Scientist: How does a binder grip a patch of strands and loops where aromatic rings, charged side chains and backbone polar groups lie side by side? Our target is the pyrimidine/purine nucleoside phosphorylase of Leptonema illini, possibly just one domain of it.

Target sequence: MEHFDNVRLVPKANIYDGGKCVSHTFYSEDWKKKTAGVMFPATHHFNTEEPERMDVIEGQCRVRLAGETDWKEYQKGEFFDVPGHSSFDIEIIETMHYICHFG

Starting nanobody: QVQLQESGGGLVQAGGSLKLSCTASGLSSTILARGWFRQIARKKREFVASIDVSDGITNYLDSVKGRFIISRDDAKNTLYLQMNSLKPEDTAVYYCAALDVFDENGHNKPEIYWGQGTQVTVSS

Folding the sequences together gives this model.
């Protein structure tokens, strides 16, 4: 598993959906924004401004991007991309640990 | 209102040096880092160098490491980039930047402030 060295970690957590999604924002050495987070079993909806890549570190989910009708499943070691200025629905099947990359 | 203004760009021969300056106004106490980016025509801006506000740790793009030196004068709200051993591929518009994270309603709201840019041209 990859790790991140020398990051600027924002100590205040991002809390969504009553605590069912929690993350911390951090910045890599070259100012790329990322979050490290956990999503518990539930269905979530997120809007995007910047494009996002979601790396699934643990767990299992299924995702439906805006404008699509079919859900796609993702598990440990897989990733999905979401366009900027868009949205997605995500159903957490097994508690998901993730890294989100912005931009 | 945050304002960043670069100066010190120009035309220089390969192997030469330039020192860029960036004066700032309106920066808040939540600024995490100051930095320089550059943009070659019609390409995305790329990170060049940064310095952390709290501990002074610096970071550099690999291709400029050892040639460029970022520094600051906090009393003057001025950021510097000393560029040595310049190469034609360093030709770009150089932007001063500041990274801020605002805490708003329990949510972090990051923002990068940009200057207007200063042209650096390195002739062969």
């Amino acid at each position: 598993m990859e790790h991140f060295d020398n990051v600027r970690l924002v100590p205040k957590a991002n809390i969504y959906d009553g605590g069912k999604c929690v993350s911390h924002t951090f910045y890599s050495e070259d100012w790329k924004k990322k979050t490290a987070g956990v999503m518990f079993p539930a269905t979530h909806h997120f809007n995007t401004e910047e494009p996002e890549r979601m790396d699934v570190i643990e767990g299992q989910c299924r995702v439906r991007l805006a404008g699509e009708t079919d859900w796609k499943e993702y598990q440990k070691g897989e990733f999905f991309d979401v366009p900027g200025h868009s949205s997605f629905d995500i159903e957490i099947i097994e508690t998901m640990h993730y890294i989100c990359h912005f931009g | 209102q945050v304002q960043l203004q670069e100066s010190g760009g120009g035309l220089v021969q390969a192997g030469g040096s330039l020192k860029l300056s960036c004066t700032a106004s309106g920066l808040s106490s939540t600024i995490l880092a100051r930095g320089w980016f550059r943009q070659i025509a019609r390409k995305k801006r790329e990170f060049v160098a940064s310095i952390d506000v709290s501990d002074g740790i610096t970071n550099y793009l690999d291709s400029v490491k050892g040639r460029f030196i970022i520094s600051r004068d906090d009393a003057k709200n001025t950021l510097y980039l000393q560029m040595n051993s310049l190469k034609p591929e360093d030709t770009a518009v150089y932007y001063c930047a500041a990274l801020d994270v605002f805490d708003e309603n329990g949510h972090n709201k990051p923002e990068i402030y940009w200057g207007q840019g200063t042209q650096v041209t390195v002739s062969s």

Colleague: Numbering runs sequentially along each chain, with no antibody scheme. Every structure and outcome here comes from a predictive model, and real binding may differ. Each mutant is compared with the parent sequence, the best design so far.

Scientist: The starting nanobody has no reliable pose, so its Asp103 in CDR3 has no assignable contacts. Will aspartate 103 to tyrosine let it engage the target more strongly?

Colleague: Yes, more strongly, the model predicts, and this becomes the parent sequence. Tyr103 rests against target Lys12 and hydrogen-bonds to the Ala13 backbone. A ring with a hydroxyl can do both, which probably anchors the loop.

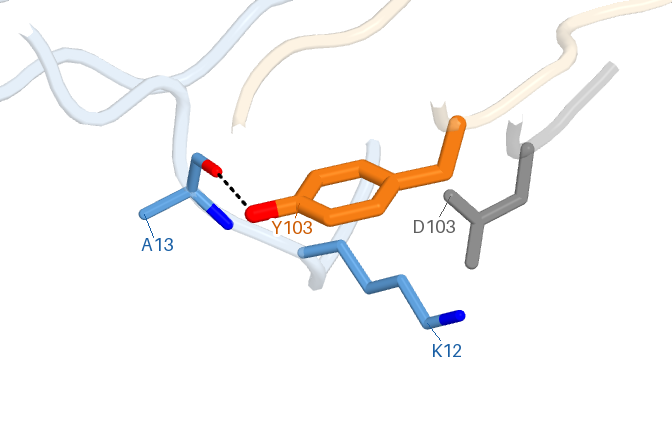
Aspartate 103 to tyrosine near target Lys12 and Ala13, with the old side chain gray, the new one orange and target residues blue. Only one of the repeated predictions is pictured each time, with dashes for its possible hydrogen bonds; the text goes by what most predictions agree on, which may be fewer bonds.

Scientist: Asn108 in CDR3 hydrogen-bonds to the target's Lys12 backbone and, through both side chain and backbone, to Asn14. Were the binder to carry asparagine 108 to alanine, how would it fare?

Colleague: Far worse, by prediction, with no dependable pose left. A methyl group cannot replace the amide's hydrogen bonds, which seem to hold the loop in place.

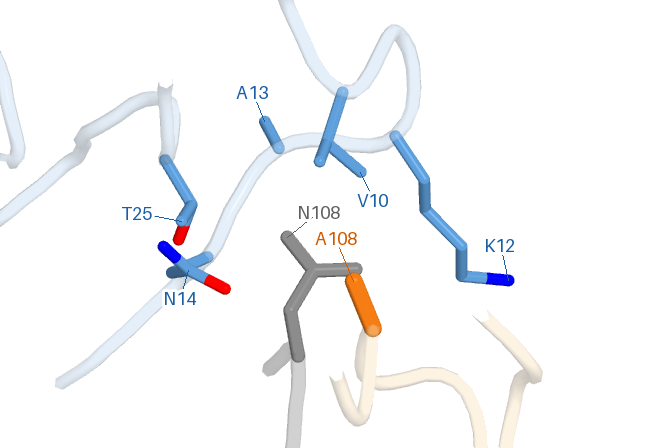
Asparagine 108 to alanine beside target Lys12, Ala13 and Asn14.

Scientist: Gly35 in CDR1 only grazes target Trp31. Is glycine 35 to serine a gain-of-binding mutant?

Colleague: No, it loses predicted binding heavily, and the pose becomes uncertain. Perhaps even a small side chain crowds the indole ring or disturbs the nanobody's fold.

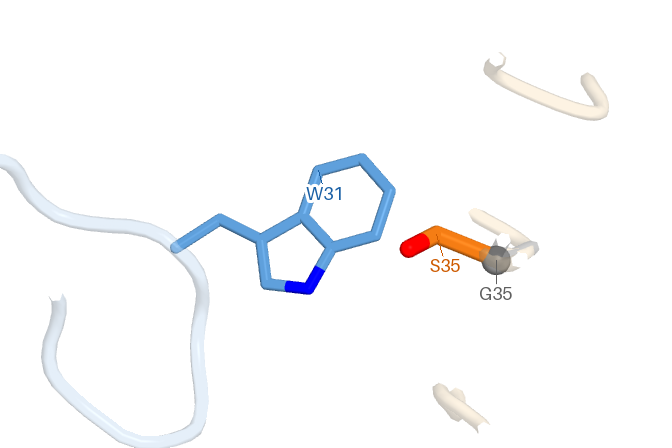
Glycine 35 to serine, overlaid on the parent's pose, with target Trp31.

Scientist: Back to Asn108, bonded to target Lys12 and Asn14. Any binding penalty from asparagine 108 to proline?

Colleague: Yes, a large computed penalty, again without a trustworthy pose. Proline lacks a backbone NH and, like alanine, the side-chain amide, the likely common cause.

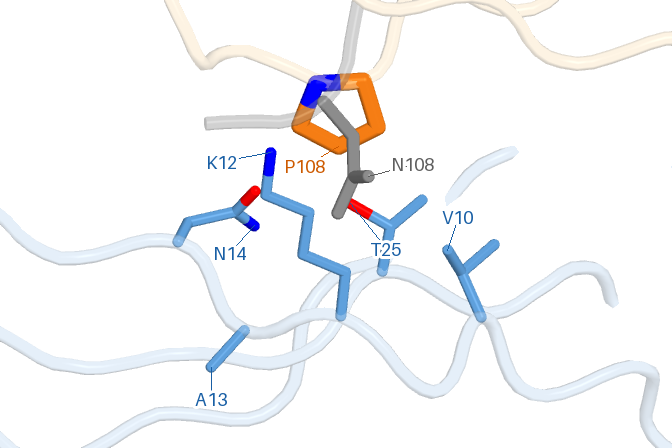
Asparagine 108 to proline beside target Lys12, Ala13 and Asn14.

Scientist: Arg34 in CDR1 just brushes target Trp31. Will arginine 34 to glutamate strengthen engagement?

Colleague: No, predicted binding is about as strong. Glu34 is equally marginal to Trp31, so charge here appears to matter little.

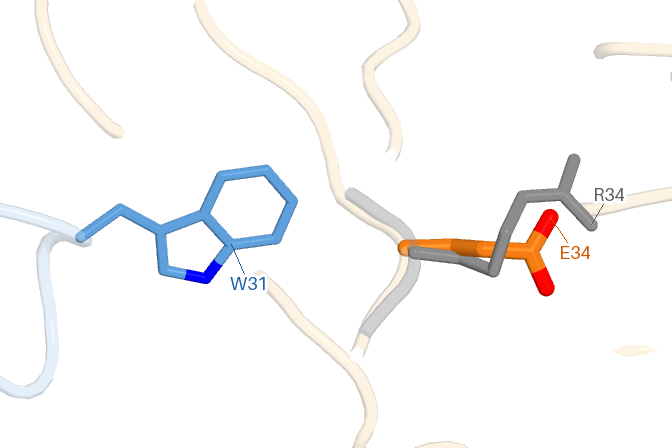
Arginine 34 to glutamate near target Trp31.

Scientist: Ala97, at the base of CDR3, lies against that same tryptophan. How would alanine 97 to leucine fare?

Colleague: Worse than the parent sequence in the model, with no convincing pose. Leucine suits an aromatic partner chemically, but there is probably too little room.

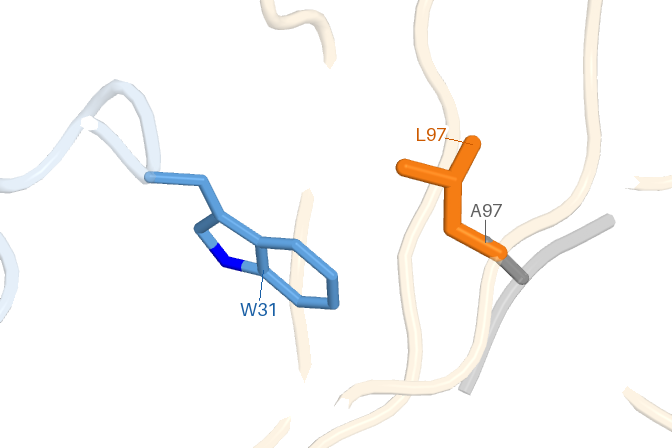
Alanine 97 to leucine next to target Trp31.

Scientist: Gly106 in CDR3 shares a backbone-to-backbone hydrogen bond with target Ile15. Does glycine 106 to tyrosine count as a gain?

Colleague: No, the prediction is neutral. Tyr106 finds no stable partner, and the binder loses the contacts of Tyr103 with Ala13, His107 with Tyr16 and Asn108 with Lys12. Meanwhile its Glu111 gains a hydrogen bond to target Tyr27 and a salt bridge to Lys33, which may compensate.

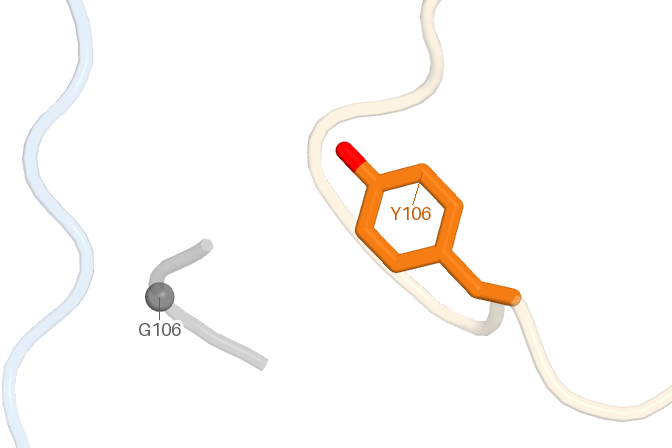
Glycine 106 to tyrosine, with the parent overlaid on the new pose and no target residue near enough to draw.

Scientist: Pro110 in CDR3 leans on target Lys33. Any penalty from proline 110 to aspartate?

Colleague: None; it's a large predicted bonus, and this is the new parent sequence. Asp110 sits against target Lys33 and Tyr27, salt-bridging the first and hydrogen-bonding to the second. Proline can do neither, and these bonds apparently outweigh repulsion from the target's nearby Glu50.

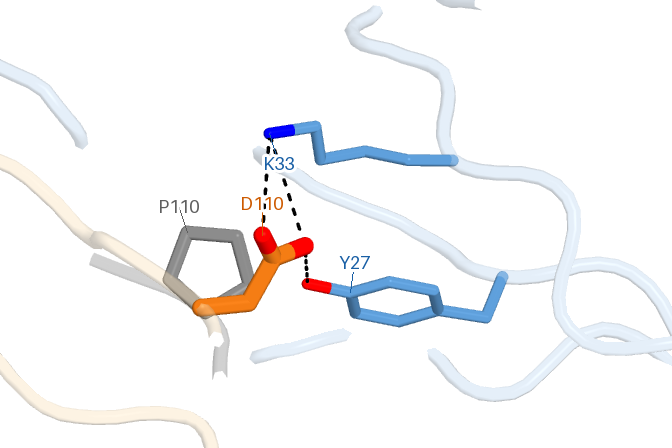
Proline 110 to aspartate with target Tyr27 and Lys33.

Scientist: Tyr103 still contacts target Lys12 and the Ala13 backbone. Will tyrosine 103 to serine give a stronger hold?

Colleague: No, a weaker one is expected. Ser103 touches Lys12 but loses the Ala13 bond. The binder's Gly106 switches its hydrogen bond from Ile15 to Lys12, and His107 leaves Asn14 and Tyr16. Tyrosine's reach, which serine and aspartate both lack, seems to keep the loop aligned.

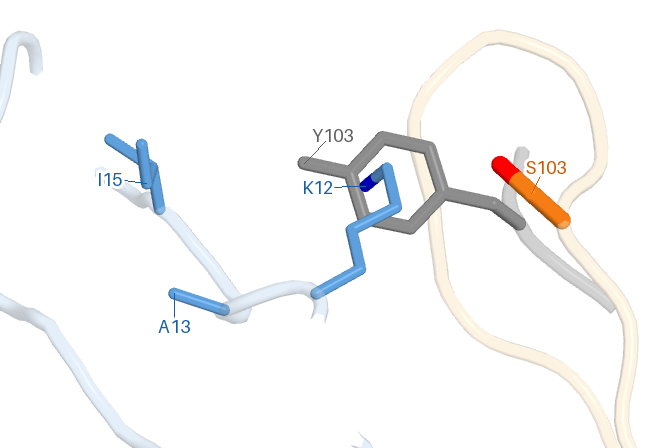
Tyrosine 103 to serine near target Lys12, Ala13 and Ile15.

Scientist: Asp52 in CDR2 lies against target Arg8 and forms a salt bridge with it. How would the binder fare with aspartate 52 to tyrosine?

Colleague: Better, the model says, so we carry it forward. Tyr52 packs against Arg8 while the binder's Asp55 takes over the salt bridge. The arginine gets both an aromatic surface and a countercharge, plausibly explaining the gain.

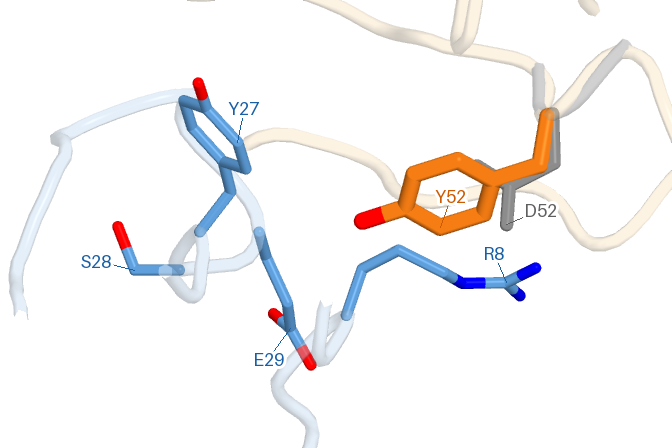
Aspartate 52 to tyrosine among target Arg8, Tyr27, Ser28 and Glu29.

Scientist: Asn59 in CDR2 rests on target Glu29. Does asparagine 59 to serine gain binding?

Colleague: No, computed binding is unchanged. Ser59 keeps the contact, so the amide seems dispensable.

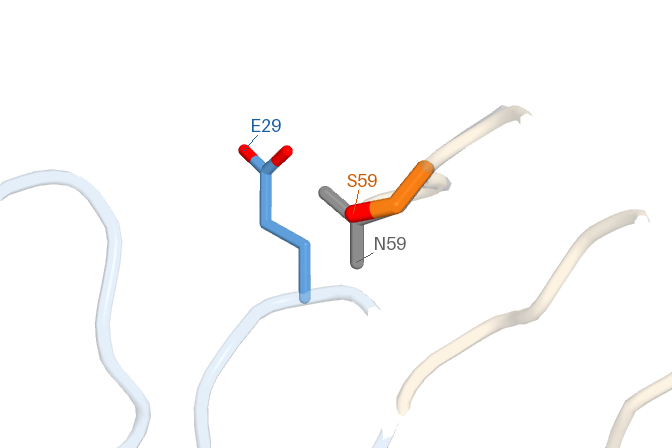
Asparagine 59 to serine beside target Glu29.

Scientist: Ile57 in CDR2 hardly reaches target Arg8. Any penalty from isoleucine 57 to arginine?

Colleague: None predicted, and no bonus either. Arg57 hydrogen-bonds to target Asn6 but brings positive charge close to Arg8, and the effects may cancel.

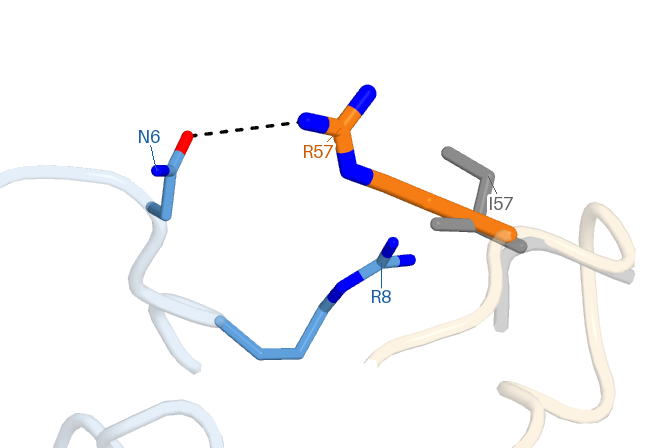
Isoleucine 57 to arginine near target Asn6 and Arg8.

Scientist: His107 in CDR3 lies across target Asn14 and Tyr16. Will histidine 107 to leucine tighten binding?

Colleague: No, it is modelled as about equally strong. Leu107 covers the same residues, suggesting that bulk matters more here than histidine's polarity.

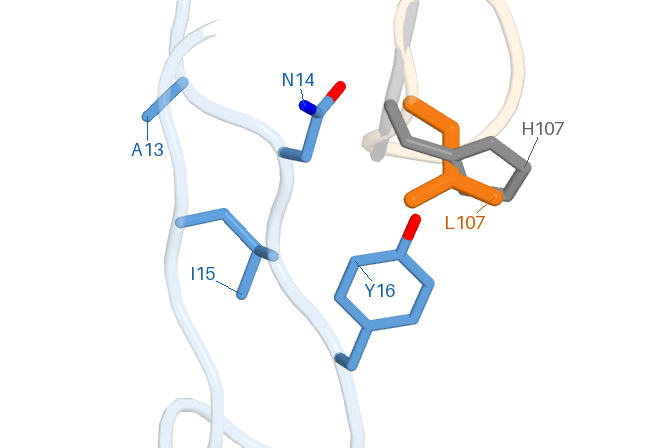
Histidine 107 to leucine with target Asn14 and Tyr16.

Scientist: Asp55 in CDR2 now holds the salt bridge to target Arg8. How would aspartate 55 to leucine compare?

Colleague: Far worse than the parent sequence, by prediction. Leu55 only skims Arg8. With tyrosine at 52, this replacement presumably strips the arginine of its remaining acidic partner.

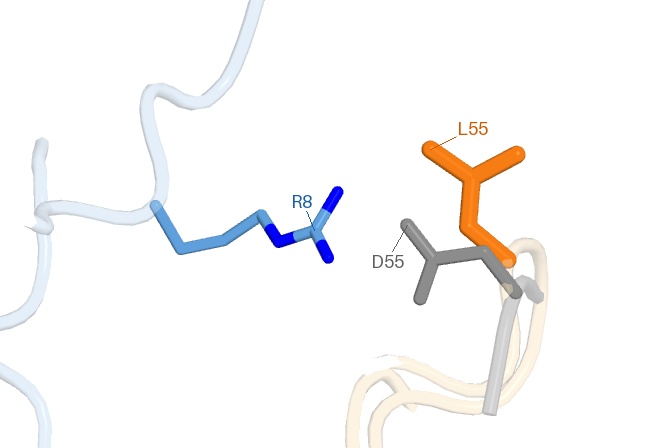
Aspartate 55 to leucine beside target Arg8.

Scientist: Leu32 in CDR1 nestles against target Arg8 and Tyr27. Should leucine 32 to methionine be considered a gain?

Colleague: No, it is expected to be neutral. Met32 keeps both contacts, as suits a similarly sized hydrophobic side chain.

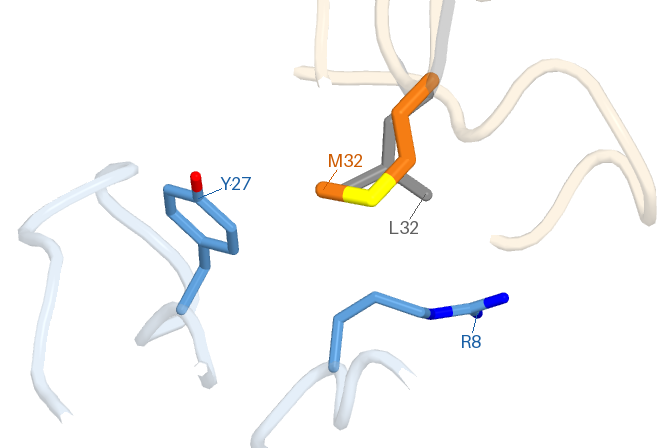
Leucine 32 to methionine with target Arg8 and Tyr27.

Scientist: Return to Ala97, against target Trp31. Any penalty from alanine 97 to tyrosine?

Colleague: Yes, a large one in the model. Tyr97 touches and hydrogen-bonds to Trp31, and the binder's Leu32, Phe47 and Ser50 gain contacts with that residue. But Phe37 and Ile112 lose theirs, and Asn59 leaves target Glu29. As with leucine, extra bulk probably pushes the tryptophan out of its seat.

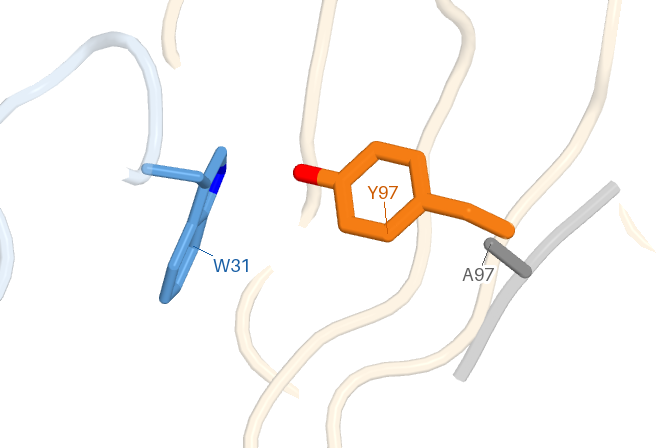
Alanine 97 to tyrosine next to target Trp31.

Scientist: Asn59 in the parent sequence still touches target Glu29. Will asparagine 59 to arginine engage it more strongly?

Colleague: No, predicted binding stays about level. Arg59 keeps the contact and adds a salt bridge, so the contacts alone don't explain the tie.

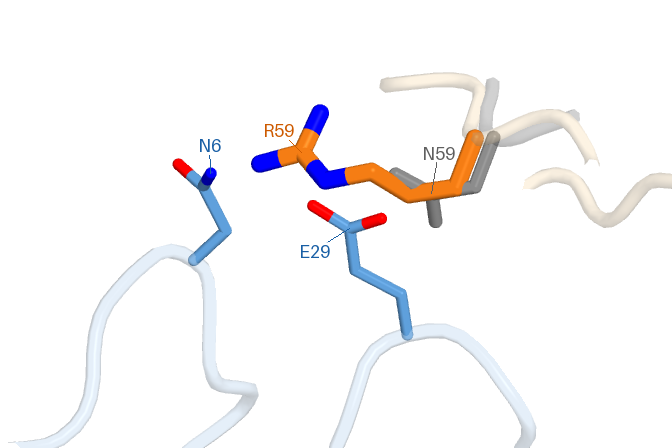
Asparagine 59 to arginine with target Asn6 and Glu29.

Scientist: And Ile57, on the fringe of target Arg8: how would isoleucine 57 to tryptophan fare?

Colleague: On par with the parent sequence, the model suggests. Trp57 spreads over target Asn6, Val7 and Arg8, but as with arginine, added contact at this edge seems to count for little.

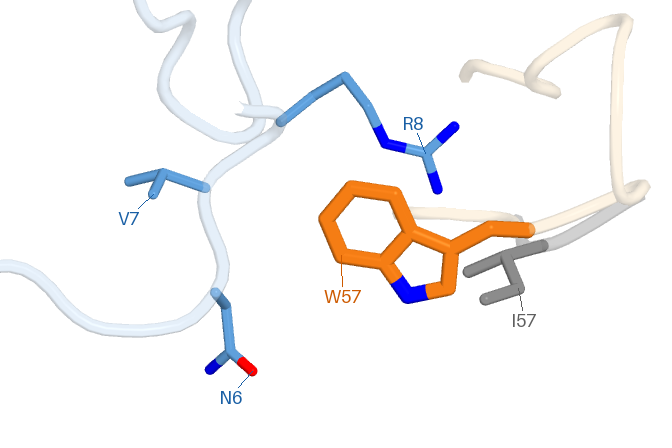
Isoleucine 57 to tryptophan along target Asn6, Val7 and Arg8.

Scientist: Arg34 has only its glancing contact with target Trp31. Does arginine 34 to lysine gain binding?

Colleague: No, it comes out neutral in the prediction. Lys34 grazes Trp31 just as glutamate does, so this side chain probably contributes little.

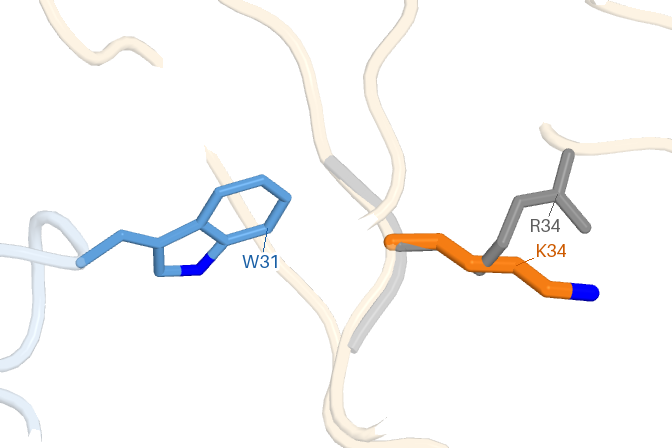
Arginine 34 to lysine near target Trp31.

Scientist: Which design comes out best overall?

Colleague: The one combining aspartate 103 to tyrosine, proline 110 to aspartate and aspartate 52 to tyrosine. It is predicted to bind far better than the start, with a confidently modelled interface.

Final nanobody: QVQLQESGGGLVQAGGSLKLSCTASGLSSTILARGWFRQIARKKREFVASIYVSDGITNYLDSVKGRFIISRDDAKNTLYLQMNSLKPEDTAVYYCAALDVFYENGHNKDEIYWGQGTQVTVSS

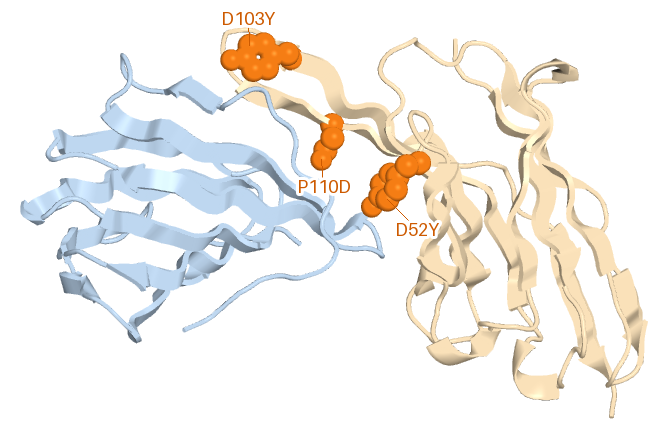
The whole final complex, with the target pale blue, the binder pale orange and side chains that differ from the start as orange spheres.

Scientist: So what does this target want from a binder?

Colleague: The predictions favor a snug hydrophobic seat for target Trp31, lined by the binder's Ala33, Phe37, Ser50, Ala97, Leu99 and Ile112, with Gly35 and Ala97 kept small. Along target Lys12 to Tyr16, they favor hydrogen bonds from a long-reaching Tyr103 and the amide of Asn108. They also favor acidic partners for two target cations: Asp110 for Lys33, with a bond to Tyr27 as well, and Asp55 for Arg8, with Tyr52 packed alongside.

Binder positions 32, 34, 57, 59 and 107 tolerate the replacements tried without predicted benefit. Avoid crowding the tryptophan, shortening Tyr103, removing the Asn108 amide or leaving Arg8 without a countercharge.